User: What surface of the target, a bacteriohemerythrin from a Nitrospirota bacterium, does this nanobody cover?

Target: MQFIEWTQNMSVGIEEFDTHHRKLCSIINKLNDAVSGGKEDKIIREVLAELYNYTVYHFLAEEEAMERVEYPGYPLHRQEHLDLTLKTMELMRAAESSDIGGEVLDFLKNWLTHHILEVDKNYKEHFSSRSAG

Starting nanobody: QVQLVETGGGLVQPGGSLRLSCAASGFTLSDAISGWARQVPGKGLEWVSYIDKGGSKWYQDSVKGRFTISRDNAKSTVYLQMNSLKPEDTAVYYCATMYRDPERPTGIVSWGQGTQVTVSS

The two are predicted to dock like this:
Amino acid sequence: MQFIEWTQNMSVGIEEFDTHHRKLCSIINKLNDAVSGGKEDKIIREVLAELYNYTVYHFLAEEEAMERVEYPGYPLHRQEHLDLTLKTMELMRAAESSDIGGEVLDFLKNWLTHHILEVDKNYKEHFSSRSAG
Amino acid sequence: QVQLVETGGGLVQPGGSLRLSCAASGFTLSDAISGWARQVPGKGLEWVSYIDKGGSKWYQDSVKGRFTISRDNAKSTVYLQMNSLKPEDTAVYYCATMYRDPERPTGIVSWGQGTQVTVSS
Repeated sequence: MQFIEWTQNMSVGIEEFDTHHRKLCSIINKLNDAVSGGKEDKIIREVLAELYNYTVYHFLAEEEAMERVEYPGYPLHRQEHLDLTLKTMELMRAAESSDIGGEVLDFLKNWLTHHILEVDKNYKEHFSSRSAG
Repeated sequence: QVQLVETGGGLVQPGGSLRLSCAASGFTLSDAISGWARQVPGKGLEWVSYIDKGGSKWYQDSVKGRFTISRDNAKSTVYLQMNSLKPEDTAVYYCATMYRDPERPTGIVSWGQGTQVTVSS
């Protein structure tokens, strides 16, 4: 069983973003495997950088879509995105001086699932009502 | 090659001013969200200020009214003007940029090496 598994109940109804969310789950699973397998710190930092870069890619794509449809929740949603980018950078720096433990991996998993299920789904209905118009 | 180089840090007395500069190369600065984060000794990183692609600015509450972020796209430089400095502003300041890679489905997040700001008598 994967450390984090994308399931259909996590769909936000937009295939592009569902694809991004599945990729993020894949990268977090890759990080978990590298940590559990005792990989070199350099390898772990490379996977963290991959996670960081893809997270930013996904966030900027969501923000552009939210702006296009004038989603009222956009300012708060952007702040949540930026807060995670700082946390991920802190994790990258910590990986240089100490091991990444299971608590960090649990944080990333819980954050991503919460963000998808509780935050991203809020824009799903807004995009759907625009499409219906 | 993307590079960010911070300058302008140093030692300053409380109430003084400093201007940080971040020279950017290897990408188009106007396509990015740019900003300054700082690491206060013994604490984690925190955003100080950022400016988005459209020029909208955000400031952390503790620096509002004292700090001003600006961007000169022609010089590929981001600035942070810091006035009325306090000992609590002592930190390493990092310039950061975030944008989508034009060729691959990935983001590009870049950070400088940081510049030390020390506010002390």

Reply: It covers a helical face, running from Tyr52 to Glu67 and from Tyr74 to Arg93 of the target, that mixes hydrophobic and charged side chains. Numbering is sequential along each chain and follows no antibody scheme. All structures and effects here come from computation, not experiment. Each variant is compared with the template, the best design so far.

User: Give a verdict on G107D: tighter, looser, or the same predicted binding?

Reply: Far looser, as predicted. Gly107, in the binder's CDR3, forms a backbone-to-backbone hydrogen bond with the target's Asn53. With aspartate, no reliable pose emerges, perhaps because so close an approach leaves little room for a side chain.

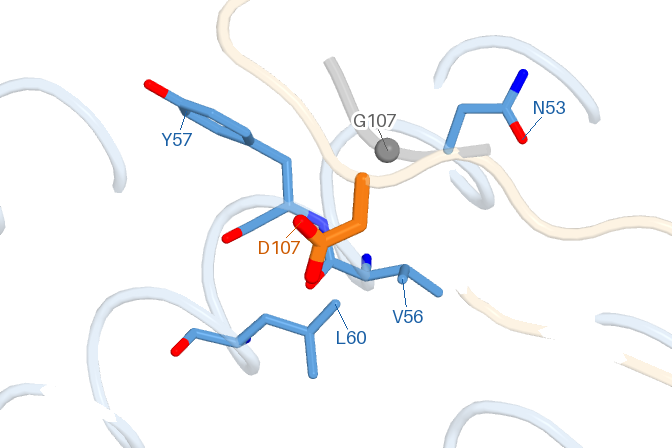
G107D laid onto the template's pose near target Asn53, Val56, Tyr57 and Leu60, with the old side chain gray, the new orange and target residues blue. Throughout, dashed lines are the polar contacts of just the one model drawn; only those that persist from model to model count as bonds in the text.

User: Does Y99F push the modelled affinity up or down?

Reply: Up, in the model, so Y99F enters the template. This CDR3 residue only grazes the target's Leu60 as tyrosine, and Val56 and Leu60 as phenylalanine. The benefit may be indirect, since the binder's framework Trp111 now packs against target Tyr52.

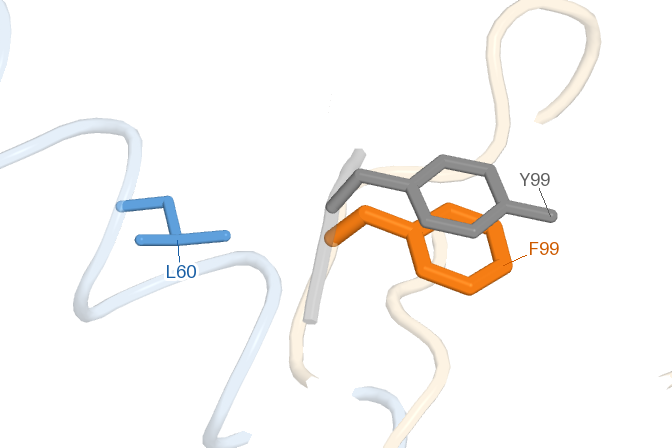
Y99F beside target Leu60.

User: Could R100Y cost the binder some of its grip?

Reply: Yes, the predicted grip loosens greatly. Arg100 in CDR3 lies against the target's Tyr57, Leu60 and Ala61 and forms a salt bridge with Glu64. The tyrosine variant has no trustworthy pose. A rigid, neutral ring probably cannot replace that flexible, charged reach.

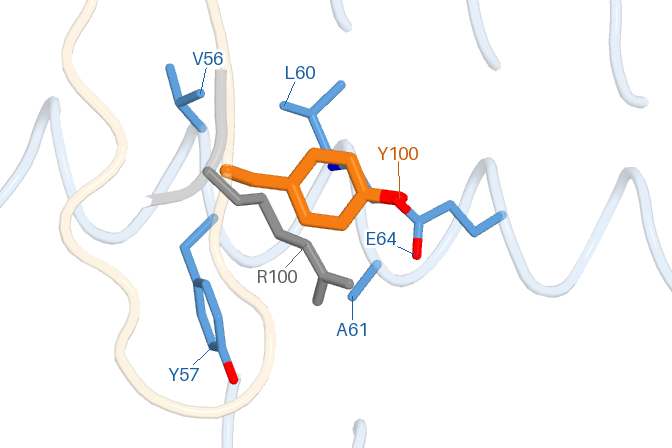
R100Y laid onto the template's pose near target Tyr57, Leu60, Ala61 and Glu64.

User: What is the verdict on T106Q: tighter, looser, or the same?

Reply: Looser, by prediction. Thr106 in CDR3 skims the target's Asn53, Tyr54 and Tyr57. Glutamine settles against Tyr57, but the binder's Arg100 and Pro105 both lose that ring, suggesting that the new contact displaces useful ones.

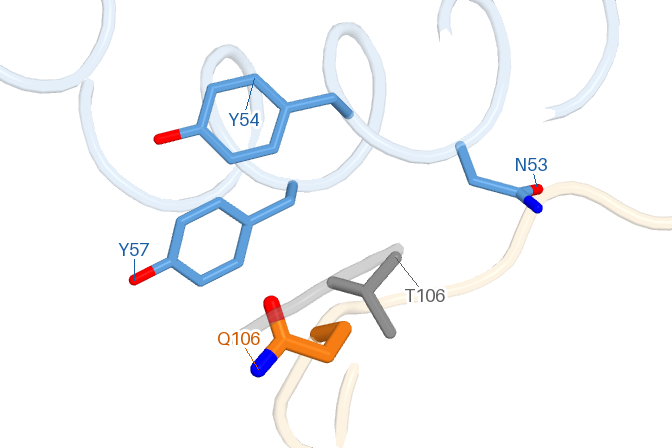
T106Q beside target Asn53, Tyr54 and Tyr57.

User: Which way does P105E move the affinity?

Reply: Up, as computed, and the template takes it. Proline and glutamate at this CDR3 position both rest on the target's Tyr57, so the local contact doesn't explain the gain. Elsewhere, binder Trp111 adds a hydrogen bond to target Tyr52 and contact with Leu86.

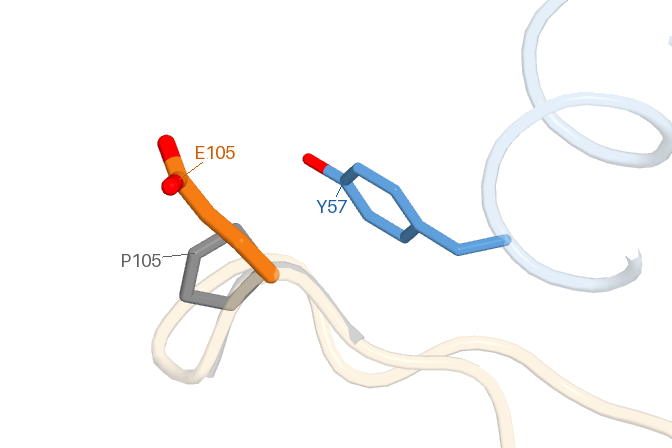
P105E beside target Tyr57.

User: Could Y50I weaken the binder's hold?

Reply: No, the predicted hold stays about the same, and the template keeps tyrosine. In CDR2, Tyr50 meets the target's Arg78 and Leu82, while isoleucine reaches only Leu82. Binder Met98 also loses target Leu82. A smaller hydrophobic side chain seems sufficient here.

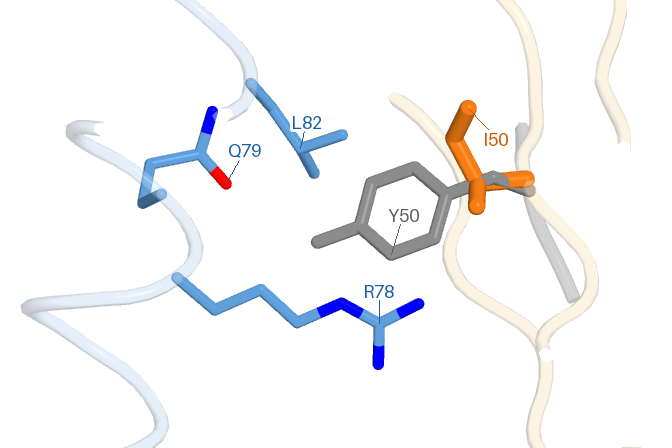
Y50I beside target Arg78, Gln79 and Leu82.

User: Is binding tighter, looser, or the same with V109L?

Reply: About the same in the model, so valine stays. This CDR3 side chain trades the target's Tyr52 and Val56 for Thr85 and Thr88. Other binder residues both gain and lose contacts, and the exchanges plausibly cancel.

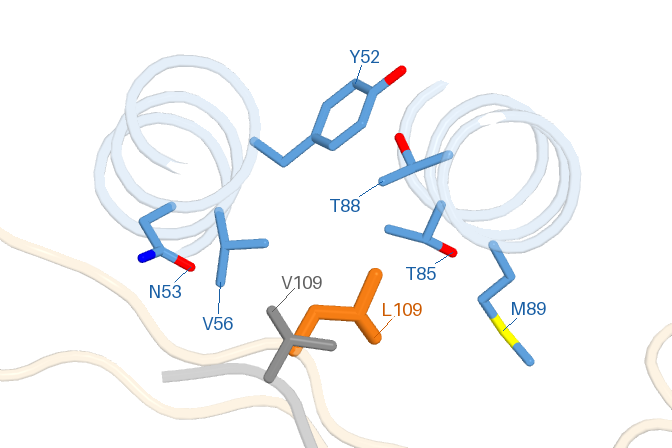
V109L among target Tyr52, Val56, Thr85 and Thr88.

User: Does G54R/F99K/V109F send affinity up or down?

Reply: Up, by prediction, and all three join the template. Binder Phe109 keeps valine's contacts with target Tyr52 and Val56, adding Thr85, Met89 and a backbone hydrogen bond to Asn53. Binder Lys99 still only brushes target Val56 and Leu60, and position 54 in CDR2 has no stable contact before or after. The ring may help by spanning both helices, but no edit can be credited alone.

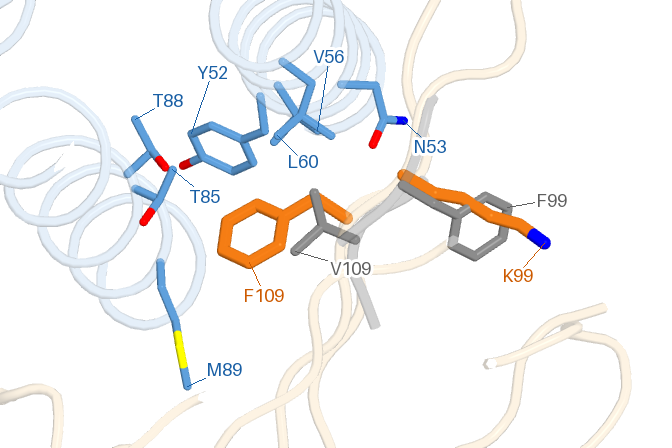
V109F and F99K among target Tyr52, Val56, Leu60, Thr85 and Met89.

User: Might I33R/E105P cost some grip?

Reply: No, the modelled grip tightens, making this the template. In CDR1, Ile33 leans on the target's Leu60, whereas Arg33 forms a salt bridge with its Glu63. The restored Pro105 sits against target Tyr57, which glutamate only grazes in the preceding template. Either edit could contribute, and the gain comes despite binder Asp52 losing its salt bridge to target Arg78.

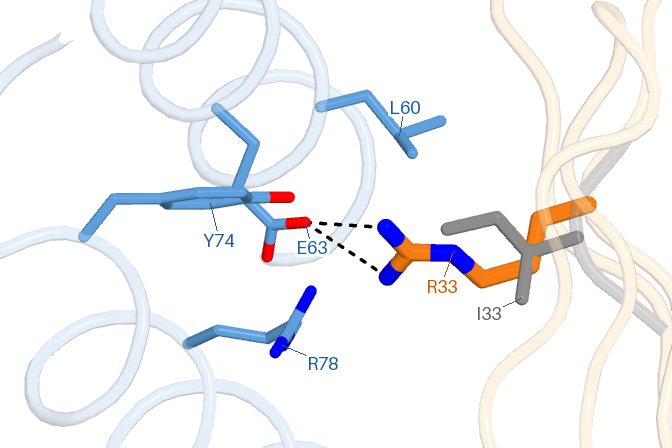
I33R beside target Leu60, Glu63, Tyr74 and Arg78.

User: Your verdict on P105E/F109S: tighter, looser, or the same?

Reply: Much the same, as predicted, so the template stands. Binder position 105 keeps target Tyr57. Serine retains target Tyr52 and hydrogen-bonds to Asn53, but gives up Val56, Thr85 and Met89. Glutamate, helpful earlier, may offset the lost packing.

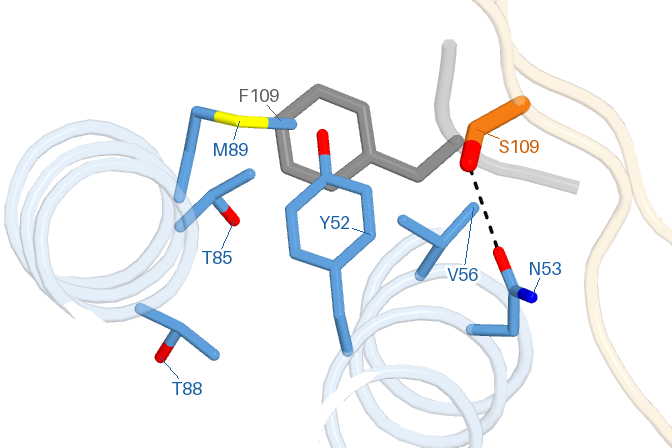
F109S among target Tyr52, Asn53, Val56, Thr85 and Met89.

User: Does F109Y raise or lower affinity?

Reply: Neither, it seems from the prediction, and phenylalanine stays. Tyrosine keeps most of the ring's contacts, losing target Met89 while gaining a hydrogen bond to the backbone of Thr85. That looks like an even trade.

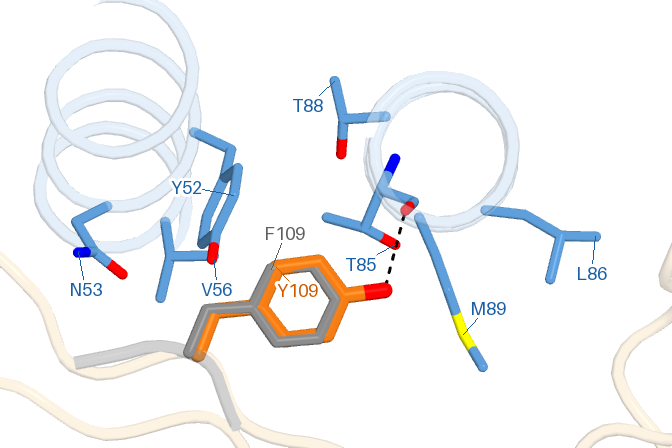
F109Y among target Tyr52, Val56, Thr85 and Met89.

User: Could G107N loosen the grip?

Reply: Yes, the computed grip loosens sharply. The backbone hydrogen bond to target Asn53 disappears, and asparagine scarcely reaches that residue. As with aspartate, the side chain may prevent the loop's close approach.

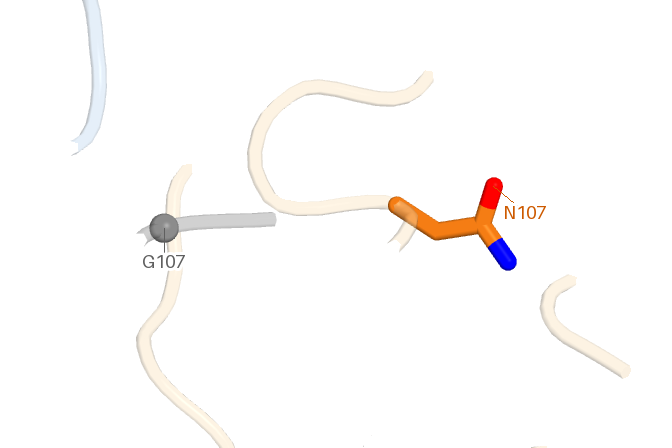
G107N, with the template laid onto the variant's pose.

User: Tighter, looser, or the same for K53R/T106R?

Reply: Looser, in the model. In CDR2, Arg53 turns lysine's faint contact with target Glu64 into a salt bridge. Binder Arg106, like threonine, only skims target Asn53 and Tyr57, and it no longer reaches Tyr54. These contacts don't explain the decline, but an added salt bridge evidently guarantees nothing.

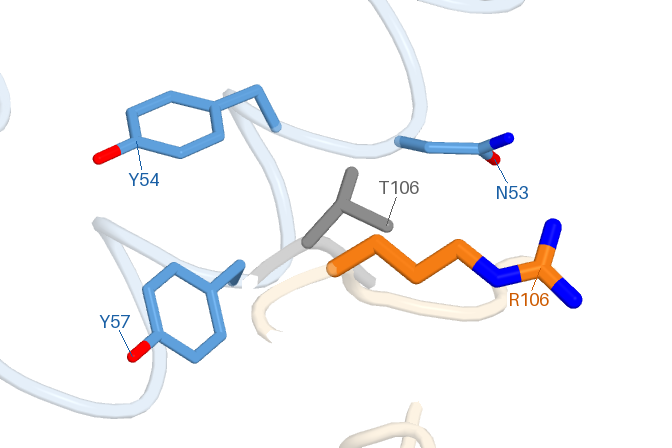
T106R beside target Asn53, Tyr54 and Tyr57.

User: Does R100T/G107S push affinity up or down?

Reply: Down, as predicted. Binder Thr100 keeps arginine's contact with target Tyr57. Serine preserves the backbone bond to target Asn53, adds another hydrogen bond there, and touches Val56 and Tyr57. The cost may lie in losing arginine's charge or glycine's backbone freedom, which this variant cannot separate.

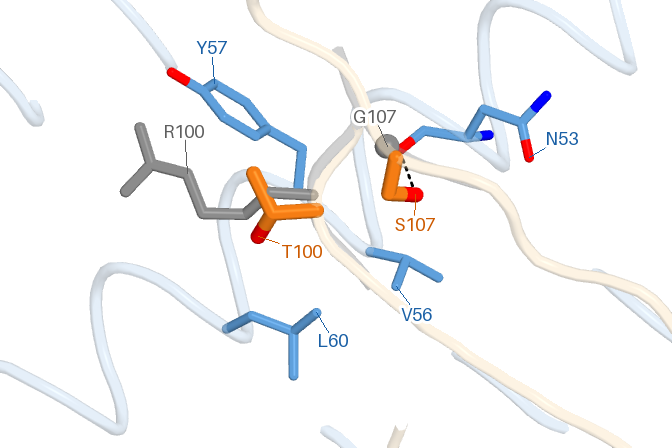
G107S and R100T near target Asn53, Val56, Tyr57 and Leu60.

User: Could Y50F cost the binder any hold?

Reply: No, the expected hold is about as before, and the template is unchanged. Both rings rest against target Leu82, so the hydroxyl appears dispensable, although binder Arg54 loses a salt bridge that it makes with target Glu67 in the template.

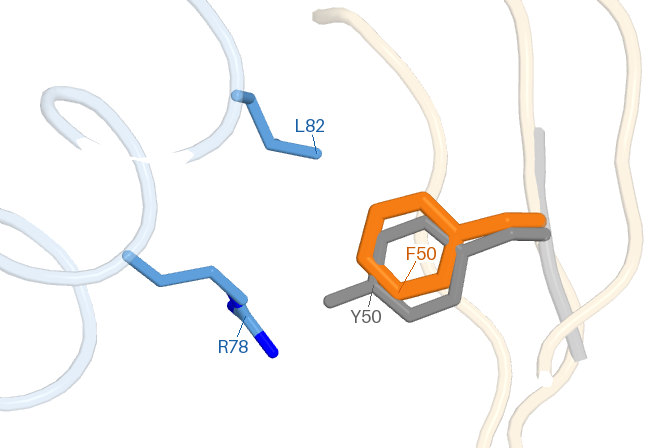
Y50F beside target Arg78 and Leu82.

User: Give a verdict on I108F: tighter, looser, or the same?

Reply: Looser, by prediction. Either side chain at this CDR3 position makes only glancing contact with target Asn53 and Val56. Binder Trp111 loses its packing against target Tyr52, so the larger ring may unsettle its neighbours.

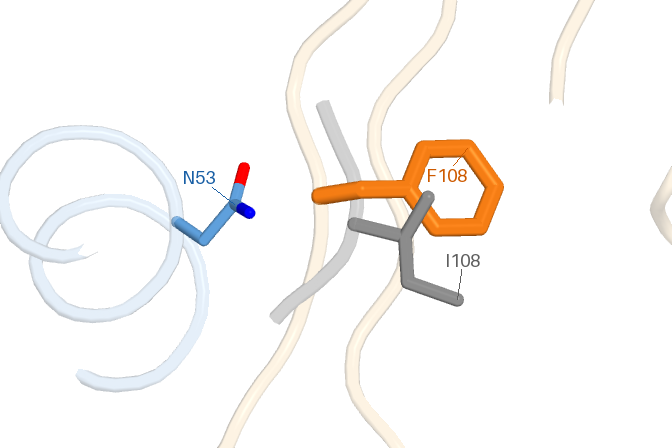
I108F beside target Asn53.

User: Which design comes out best overall?

Reply: The template reached with I33R/E105P, which is predicted to bind far better than the starting nanobody. Its net edits are I33R/G54R/Y99K/V109F.

Final nanobody: QVQLVETGGGLVQPGGSLRLSCAASGFTLSDARSGWARQVPGKGLEWVSYIDKRGSKWYQDSVKGRFTISRDNAKSTVYLQMNSLKPEDTAVYYCATMKRDPERPTGIFSWGQGTQVTVSS

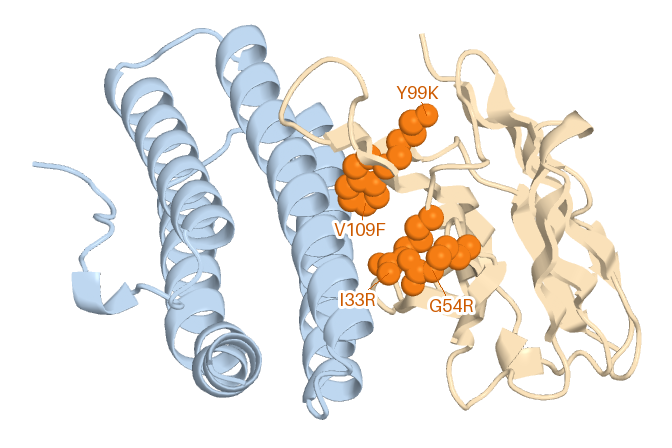
The whole final complex, with the target pale blue, the binder pale orange and side chains that differ from the start as orange spheres.

User: What does this target want from a binder?

Reply: The predictions favor a hydrophobic centre with charged partners around it. Binder Phe109 and Trp111 cover the target's Tyr52 and Met89, Met98 covers its Val56 and Thr85, and framework Leu45, Trp47 and Tyr94 cover its helix from Leu82 to Arg93. Binder position 109 does equally well with phenylalanine or tyrosine, though a ring is not shown to be essential, and position 50 accepts several hydrophobic side chains.

Binder Arg33 and Arg54 pair with target Glu63 and Glu67, although neither edit is tested alone. Against target Tyr57, the predictions favor arginine at binder position 100 and either glutamate or proline at 105.

They also favor keeping binder Gly107 for its backbone bond to target Asn53. They most strongly disfavor aspartate or asparagine there and tyrosine at 100, and they also count against the variants with larger side chains at 106 or 108.